Side chains at a nanobody interface with steroid delta-isomerase

A tryptophan on a helix of bacterial steroid delta-isomerase offers a binder its broad aromatic face. Around it lie polar and nonpolar helix residues, charged loops, and a largely hydrophobic stretch of strands carrying a second tryptophan. We compare variants of a nanobody against this site. All structures and outcomes here are computed predictions, and none has been measured.

Target sequence: MTDGASQGAMKAALQAYVDGINRGDAQAVIALFADDAVIEDPVGTPPKRGREIIDWFHQAVAMGAHLVPIGPPRGSHGNAAALAFIVTTDWEGERTSIHSLDTCLFDGMGKIVELKG

Starting nanobody: EVQLLESGGGEVQPGGSLRLSCAASGFTFSNAMMHWYRQAPGKQREWVSTIISSGKKLYASSVKGRFTISRDNAKNTLYLQMSSLRAEDTAVYYCAKRGDPFNFGPDNFYWGQGTLVTVKP

The predicted pose of the binder on its target:
């Protein structure tokens, strides 16, 4: 069965991800990631590492993305967790949104080492 | 049809300055988030700077403090003031606009043809 503390840490990280984006705090979001983390979002685009991740979150916050979770974060027996949400933003004068699912892998310190969206 | 036309590139000495311009048409410029990217020979395009509709400005860490992005909504023109130029700034500079707020892939961008900036060694 899953370790409640380990699942709890992963779920808390996903909630902090949502909270950081929603309050426009790119540094708080970046801090959730391991130094060697990889982001592939959307899946099928070139993966981002290091400085690319830092720049990417500053851009995402600047565009004013707002995340509304669809249900609570979901854990697993291992080091994986997921969160579904609606991403909403004002794009060129019109409000637009999309349903998204992010899956994350975590290291032993509770940092995200892989995010796929 | 979205069109982006860059100008202002050229050769400069290290420490020099250039101002790039991008004439935009085919969309409501004042509502758009606008970007500068660059591509050095043999490398992938990399993000340089963004200005959003409110005027908030963002910079890649490699250019912060040296480059200034700005816009003139009355003229539908995007600018990049570059100063303290270095050899590693040598690249083709592209004006860019994304077509979809949720796709960051390179095929979701409208690109200009680019303007070459060469910083002599």
């Amino acid at each position: 069965m899953t370790d409640g503390a380990s699942q709890g840490a992963m779920k808390a990280a996903l909630q902090a991800y949502v909270d950081g984006i929603n309050r426009g705090d790119a540094q708080a979001v970046i801090a959730l990631f391991a130094d060697d983390a990889v982001i592939e979002d959307p899946v099928g685009t070139p993966p981002k590492r290091g400085r690319e991740i830092i720049d990417w979150f500053h851009q995402a916050v600047a565009m004013g993305a707002h995340l509304v979770p669809i249900g609570p974060p979901r854990g697993s027996h291992g080091n994986a967790a997921a969160l579904a949400f609606i991403v909403t933003t004002d794009w060129e004068g019109e409000r637009t949104s999309i349903h998204s699912l992010d899956t994350c892998l975590f290291d032993g310190m509770g940092k995200i080492v892989e995010l796929k969206g | 049809e979205v069109q982006l036309l860059e100008s202002g590139g050229g050769e400069v000495q290290p420490g020099g300055s250039l101002r790039l311009s991008c004439a935009a048409s085919g969309f409501t410029f004042s509502n758009a988030m606008m970007h500068w990217y660059r591509q050095a020979p043999g490398k992938q395009r990399e993000w340089v700077s963004t200005i959003i509709s409110s005027g908030k400005k963002l910079y890649a860490s490699s250019v912060k403090g040296r480059f200034t992005i700005s816009r003139d909504n009355a003229k539908n023109t995007l600018y990049l003031q570059m100063s303290s130029l270095r050899a590693e700034d040598t690249a083709v500079y592209y004006c860019a606009k994304r077509g979809d707020p949720f796709n960051f892939g390179p095929d979701n961008f409208y690109w200009g043809q680019g303007t070459l900036v060469t910083v002599k060694p």

Numbering runs sequentially along each chain and follows no antibody scheme. At the start, the binder's CDR3 loop places F104 against target W56, R98 against W91, P101 against T89 and W91, and F102 across the strand residues V87, T89, T96, S97 and I98. Binder K97 forms a salt bridge with target E92. Outside CDR3, binder N31 rests on target E92, M33 on M63, W47 on D55 and Q59, and L58 on A62. Edits always refer to the binder, and each variant is made from the best design so far, called the parent.

The N31R+D100S+G105S variant is predicted to bind better than the starting design. In CDR1, R31 lies against target E92 as the asparagine does. In CDR3, position 100 still only grazes target W91, S105 settles onto T45, and P101 trades T89 for T96. Adding a positive charge and removing a negative one may suit the acidic E92, although the edits cannot be credited separately. This variant becomes the parent.

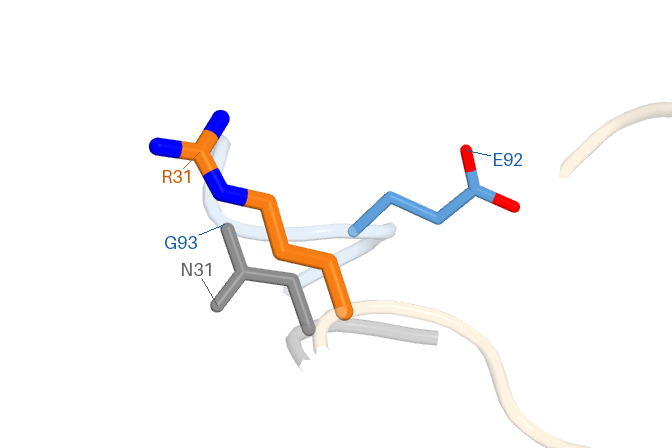
N31R beside target E92 and G93, with the old side chain gray, the new one orange and target residues blue. Dashes in these pictures mark polar contacts in a single prediction; only those that persist from model to model count as bonds in the text.

The modelled interaction between the target and T50I+F104W+P106N is essentially unaffected. I50 in CDR2 makes fuller contact with target Q59, and the larger W104 reaches Q59 while keeping W56 and M63. Binder position 106, however, gives up its contact with target P46. Gains and losses may cancel, and the parent stays.

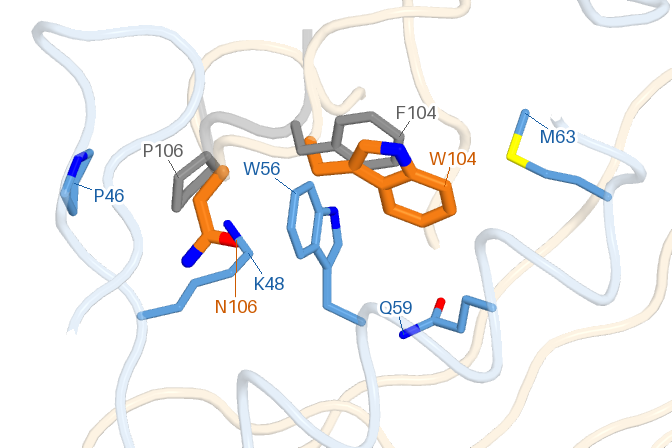
F104W and P106N with target P46, K48, W56, Q59 and M63.

For M33A+G99R+S105G, the predicted interface is far better than the parent's. The small A33 in CDR1 still meets target M63, R99 only brushes W91, and the restored G105 leaves T45. The nanobody shifts: its R31 gains a hydrogen bond to the backbone of target E92 and a salt bridge with E94, and its H35 gains a hydrogen bond to Q59. Some packing against target P46, Q59 and T96 is lost. Less bulk at 33 and 105 may allow this new seating, but that is an inference about the whole set. All three edits carry forward.

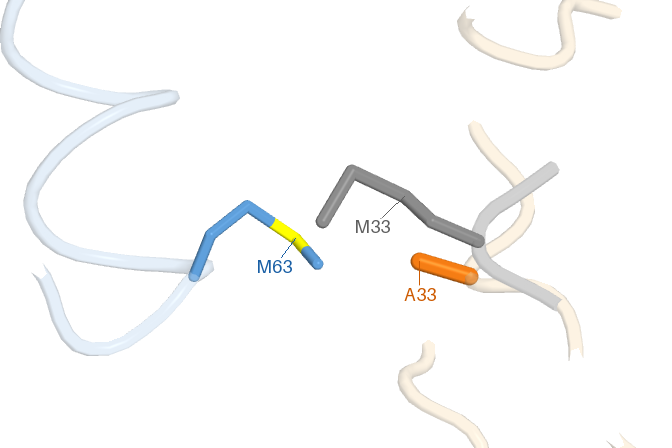
M33A next to target M63.

If you make S53F+N103F in this parent, predicted binding goes down sharply. Binder S53 in CDR2 skims target G93, while F53 finds no stable partner. In CDR3, N103 lies against target P42 and W56, and F103 keeps only P42. The polar bonds made by binder R31 and H35 also vanish, suggesting that the added rings disturb the wider fit. The parent is kept.

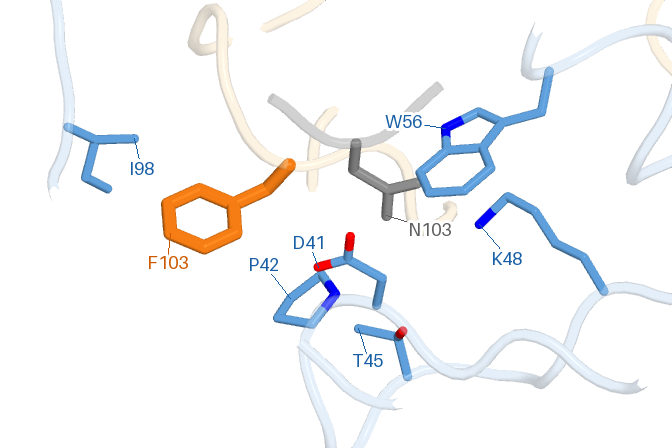
N103F among target D41, P42, T45, K48, W56 and I98.

Set against the parent, R31N+F102Y+N103G is predicted to bind far worse. The edits remove the arginine that bonds to target E92 and E94, add a hydroxyl to the ring covering the strands, and delete the side chain that meets P42 and W56. The variant cannot be placed reliably on the target, so there are no new contacts to explain the loss. It is set aside.

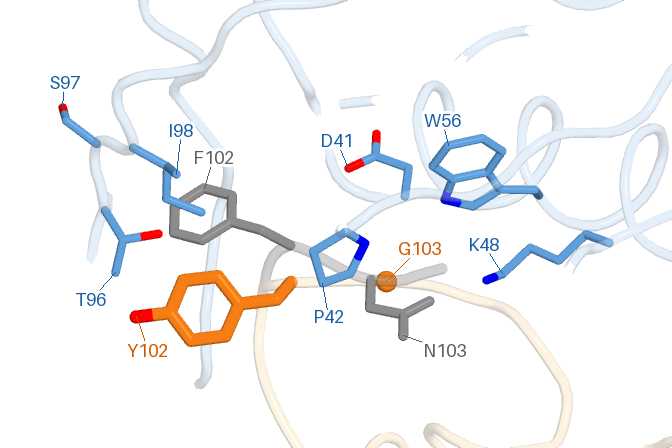
F102Y and N103G with target P42, W56, T96, S97 and I98.

The computed interaction with R31Y+S100W+F102I suffers badly, and again the binding geometry is uncertain. Tyrosine cannot reproduce the salt bridge to target E94, tryptophan adds bulk where serine hardly reaches W91, and branched isoleucine lacks the flat face that phenylalanine lays on the strands. Any of these could contribute, and none is retained.

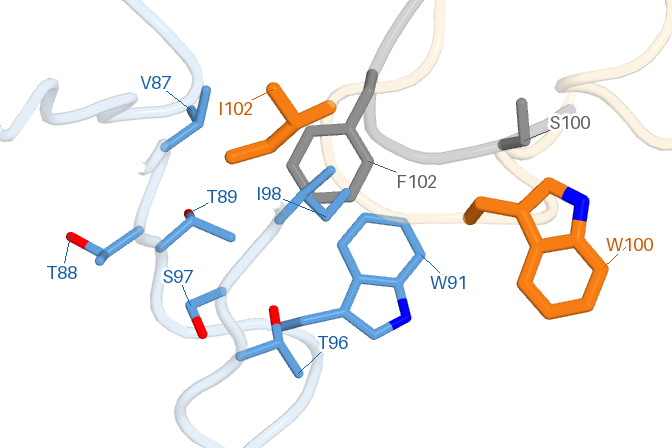
F102I and S100W with target V87, T89, W91, T96 and I98.

The interface of H35Y+F102T+F104R is expected to be far worse than the parent's. Binder Y35 loses the hydrogen bond to target Q59, and the short T102 keeps only a faint contact with I98. Whereas F104 covers target W56, Q59, A60 and M63, R104 meets P42 and forms a salt bridge with D41. The binder moves, and its framework residue Q44 loses hydrogen bonds to the backbone of target R49 and R51. The new charge pair appears to be poor compensation, and the parent stands.

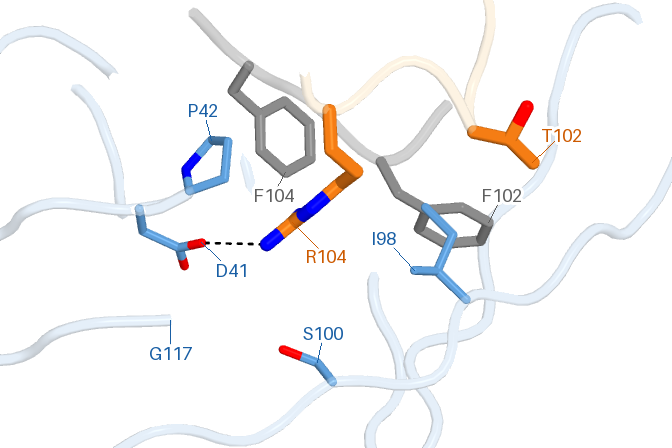
F104R and F102T near target D41, P42 and I98, with the parent superimposed on the new pose.

Make R98L+N103F+F104Y, and predicted binding falls steeply. In the parent, these CDR3 positions cover target W91, P42 and the helix around W56. The edits remove a charge, enlarge a small polar residue and add a hydroxyl near a mostly nonpolar surface. With no dependable model of the complex, the cause remains open, and the variant is dropped.

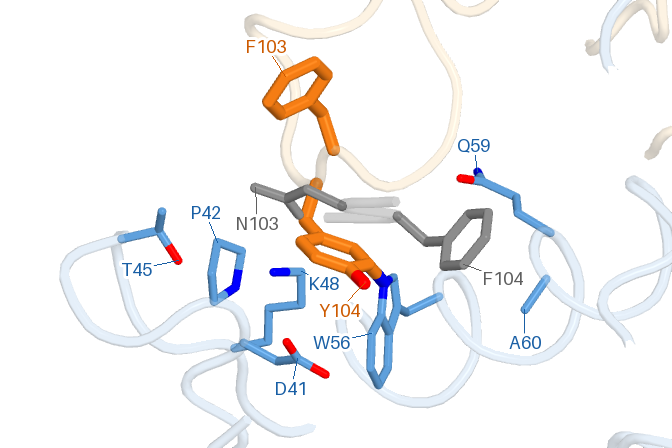
F104Y and N103F with target P42, W56, Q59 and A60.

Compared with the parent, R31I+G105A is judged far worse in predicted binding. Binder I31 still touches target E92, but its hydrocarbon side chain can make neither the hydrogen bond nor the salt bridge. A105 contacts target T45, the pose changes, and binder H35 and Q44 lose their hydrogen bonds. The earlier S105 also touches T45, so a side chain here may favor a different seating. That serine belongs to an improved variant, however, so we cannot blame position 105 alone. The parent remains.

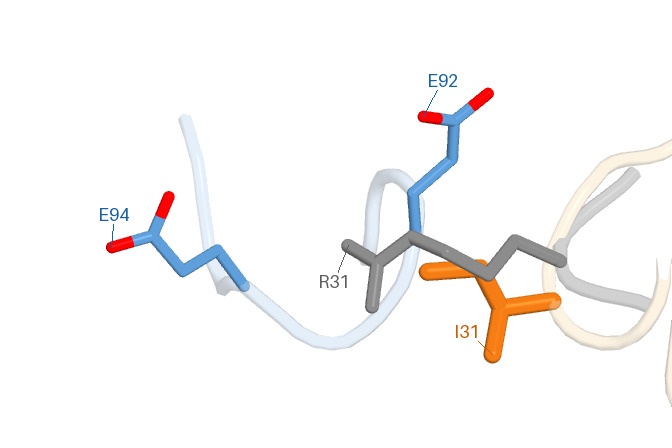
R31I beside target E92 and E94.

The modelled interaction with R98E+G105D+P106Y suffers greatly, and no trustworthy pose emerges. In the parent, R98 rests on target W91, G105 lies near K48 and W56, and P106 meets E52. New acidic groups may be unwelcome at a site bearing E52, D55 and E92, and replacing glycine and proline could reshape the loop. These edits are discarded.

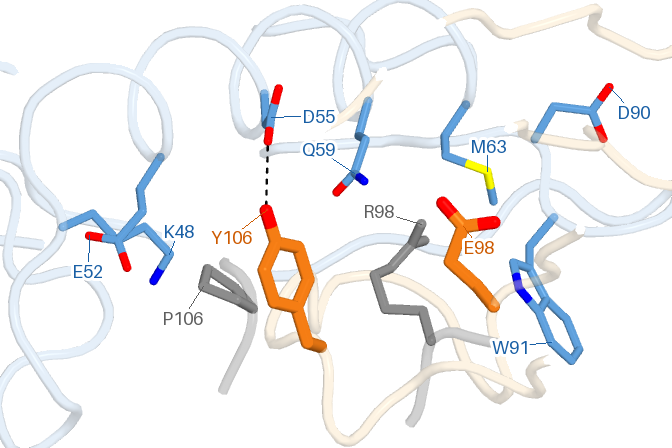
R98E and P106Y with target K48, E52, D55, Q59 and W91.

For F104R+D107L+F109Y, the computed interface is far poorer than the parent's. Binder R104 keeps only target W56 from the phenylalanine's helix contacts. L107 loses the aspartate's salt bridge with target K48 and its packing on P46, while Y109 no longer rests on Q59. The polar bonds of binder R31 and H35 go too. Both nonpolar coverage and charge pairing are reduced, which plausibly explains the result. The parent is unchanged.

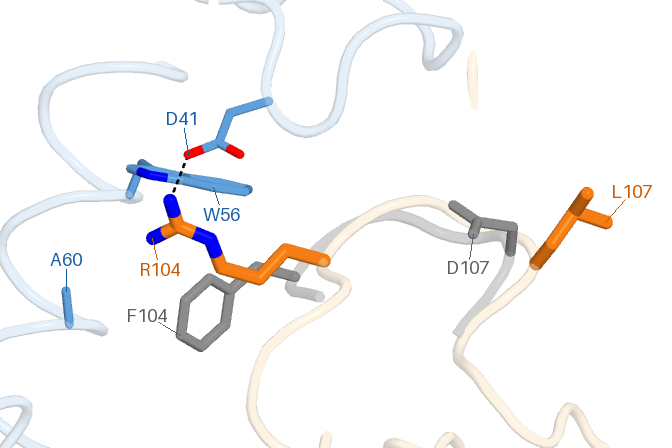
F104R and D107L with target D41, W56 and A60, the parent overlaid on the new pose.

If you make R31N+F102Y+N103F, expected binding drops a long way. This repeats an earlier combination with phenylalanine instead of glycine at 103, and it likewise yields no reliable placement. The shared edits, which alter the residues facing target E92, E94 and the strands, are natural suspects, but both replacements of binder N103 could also be harmful. Nothing carries forward.

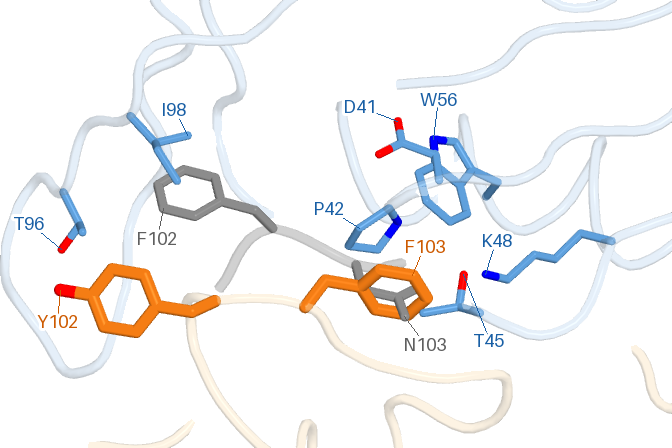
F102Y and N103F near target P42, W56, T96 and I98, with the variant superimposed on the parent's pose.

Weighed against the parent, P101T+F104M is predicted to bind far worse. Binder P101 ordinarily lies on target W91 and restricts the CDR3 backbone, while F104 presents a rigid ring to the helix around W56. Both replacements are more flexible, which may matter, but the modelled complex is too uncertain to tell. We keep the parent.

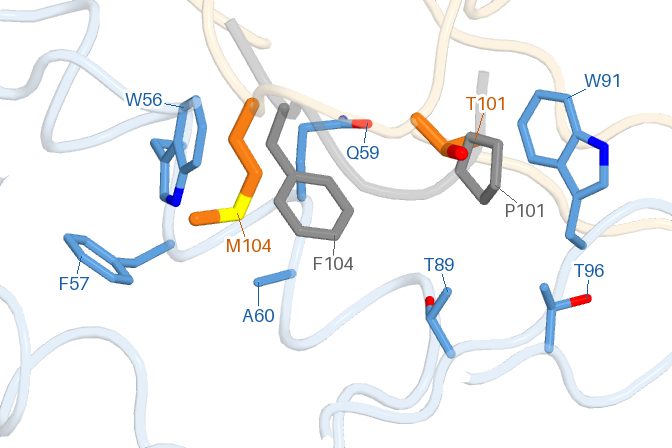
F104M and P101T near target W56, Q59, A60, T89 and W91, with the variant overlaid on the parent's pose.

The predicted interaction with R31S+H35L+D107M suffers heavily. Binder S31 touches target E92 without the arginine's polar bonds, L35 cannot hydrogen-bond to Q59, and M107 loses K48 and P46. As the pose shifts, binder Q44 lets go of target R49 and R51. New packing appears on target Q59 and A62, but it seems unable to replace the lost polar interactions. The parent stays.

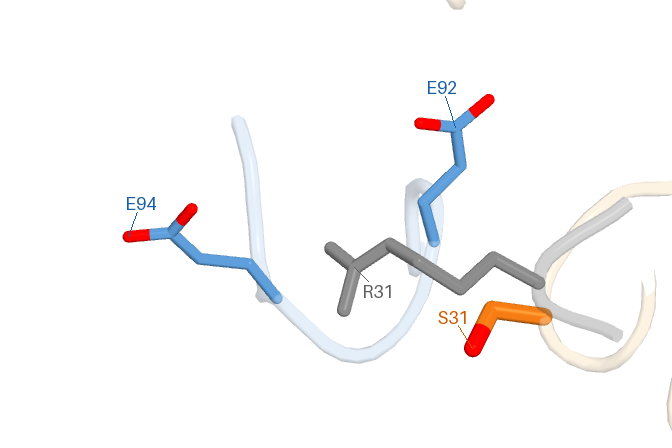
R31S beside target E92 and E94.

The interface of L58T+F109M is predicted to be better than the parent's. Both edited positions actually loosen their contacts: T58 in CDR2 only grazes target A62, and M109 in CDR3 only grazes Q59. Meanwhile binder R98 gains packing and a hydrogen bond with target Q59. Removing the ring at 109 may give the arginine access to that amide, although neither edit is tested alone. This variant becomes the parent.

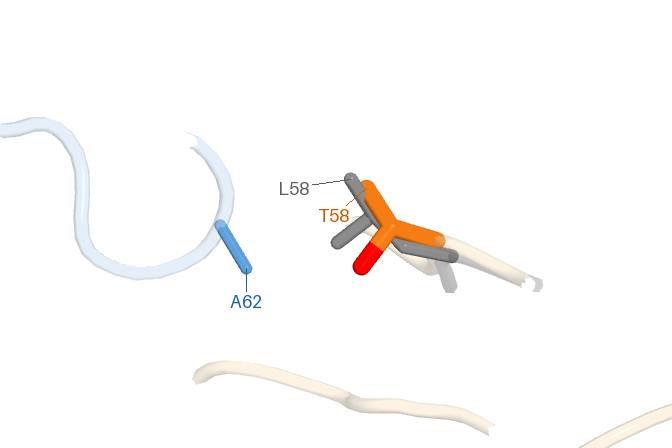
L58T next to target A62.

Make I52V+F102L+G105K in this parent, and predicted binding goes down sharply. V52 in CDR2 gains firmer contact with target M63, and L102 keeps most of the strand patch but loses T96. K105 reaches target P42 and T45. The binder shifts, gaining a backbone hydrogen bond from its S61 to target D55 while losing the hydrogen bonds of its H35 and Q44. As with alanine, a side chain at 105 accompanies a changed pose, though the smaller residue at 102 may also contribute. These edits are not kept.

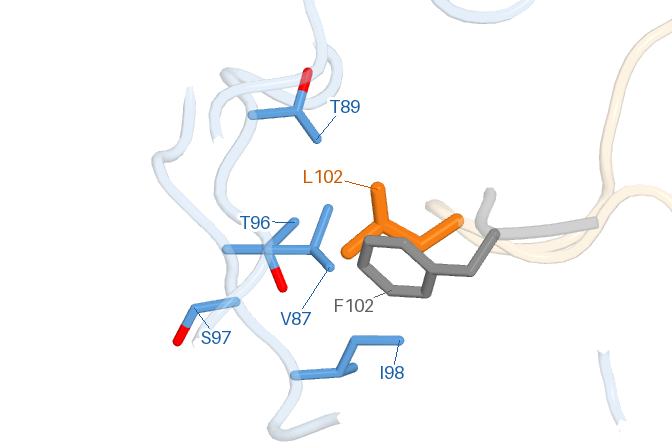
F102L against target V87, T89, T96, S97 and I98.

The best design overall is therefore N31R+M33A+L58T+G99R+D100S+F109M, which is predicted to bind far better than the start.

Final sequence: EVQLLESGGGEVQPGGSLRLSCAASGFTFSRAAMHWYRQAPGKQREWVSTIISSGKKTYASSVKGRFTISRDNAKNTLYLQMSSLRAEDTAVYYCAKRRSPFNFGPDNMYWGQGTLVTVKP

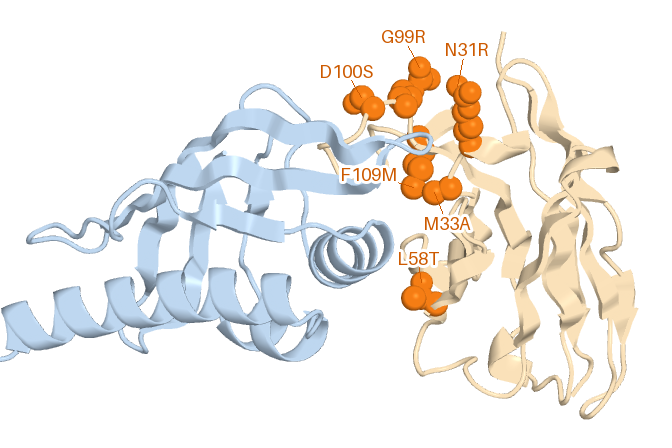
The whole final complex, with the target pale blue, the binder pale orange and side chains that differ from the start as orange spheres.

For this target, the predictions favor aromatic anchors in CDR3. Binder F102 covers the strands from target V87 and T89 across to I98, and F104 covers the helix at W56, Q59, A60 and M63. Tryptophan at 104 is tolerated in one earlier combination. Beside these rings, binder P101 meets target W91, and the compact N103 fits against P42 and W56.

Around that core, the favored design matches polar groups. Target Q59 takes hydrogen bonds from binder H35, T50 and R98. Binder K97 pairs with target E92, D107 with K48, and E46 with R51, while binder Q44 bonds to the backbone of target R49 and R51. Arginine is favored at binder position 31, near the acidic E92 and E94, although in the final model it only rests against E92. The best design also has small residues at 33 and 58, glycine at 105 and a flexible methionine at 109.

The predictions argue against replacing F102 or N103, giving up the nonpolar ring at 104, putting a charged side chain at 105, or exchanging the polar residues at 31, 35 and 107 for hydrophobic ones. Because every variant combines edits, these are patterns across the series. Together they favor a binder that keeps its rings on the nonpolar patches and leaves room for the surrounding polar partners to meet.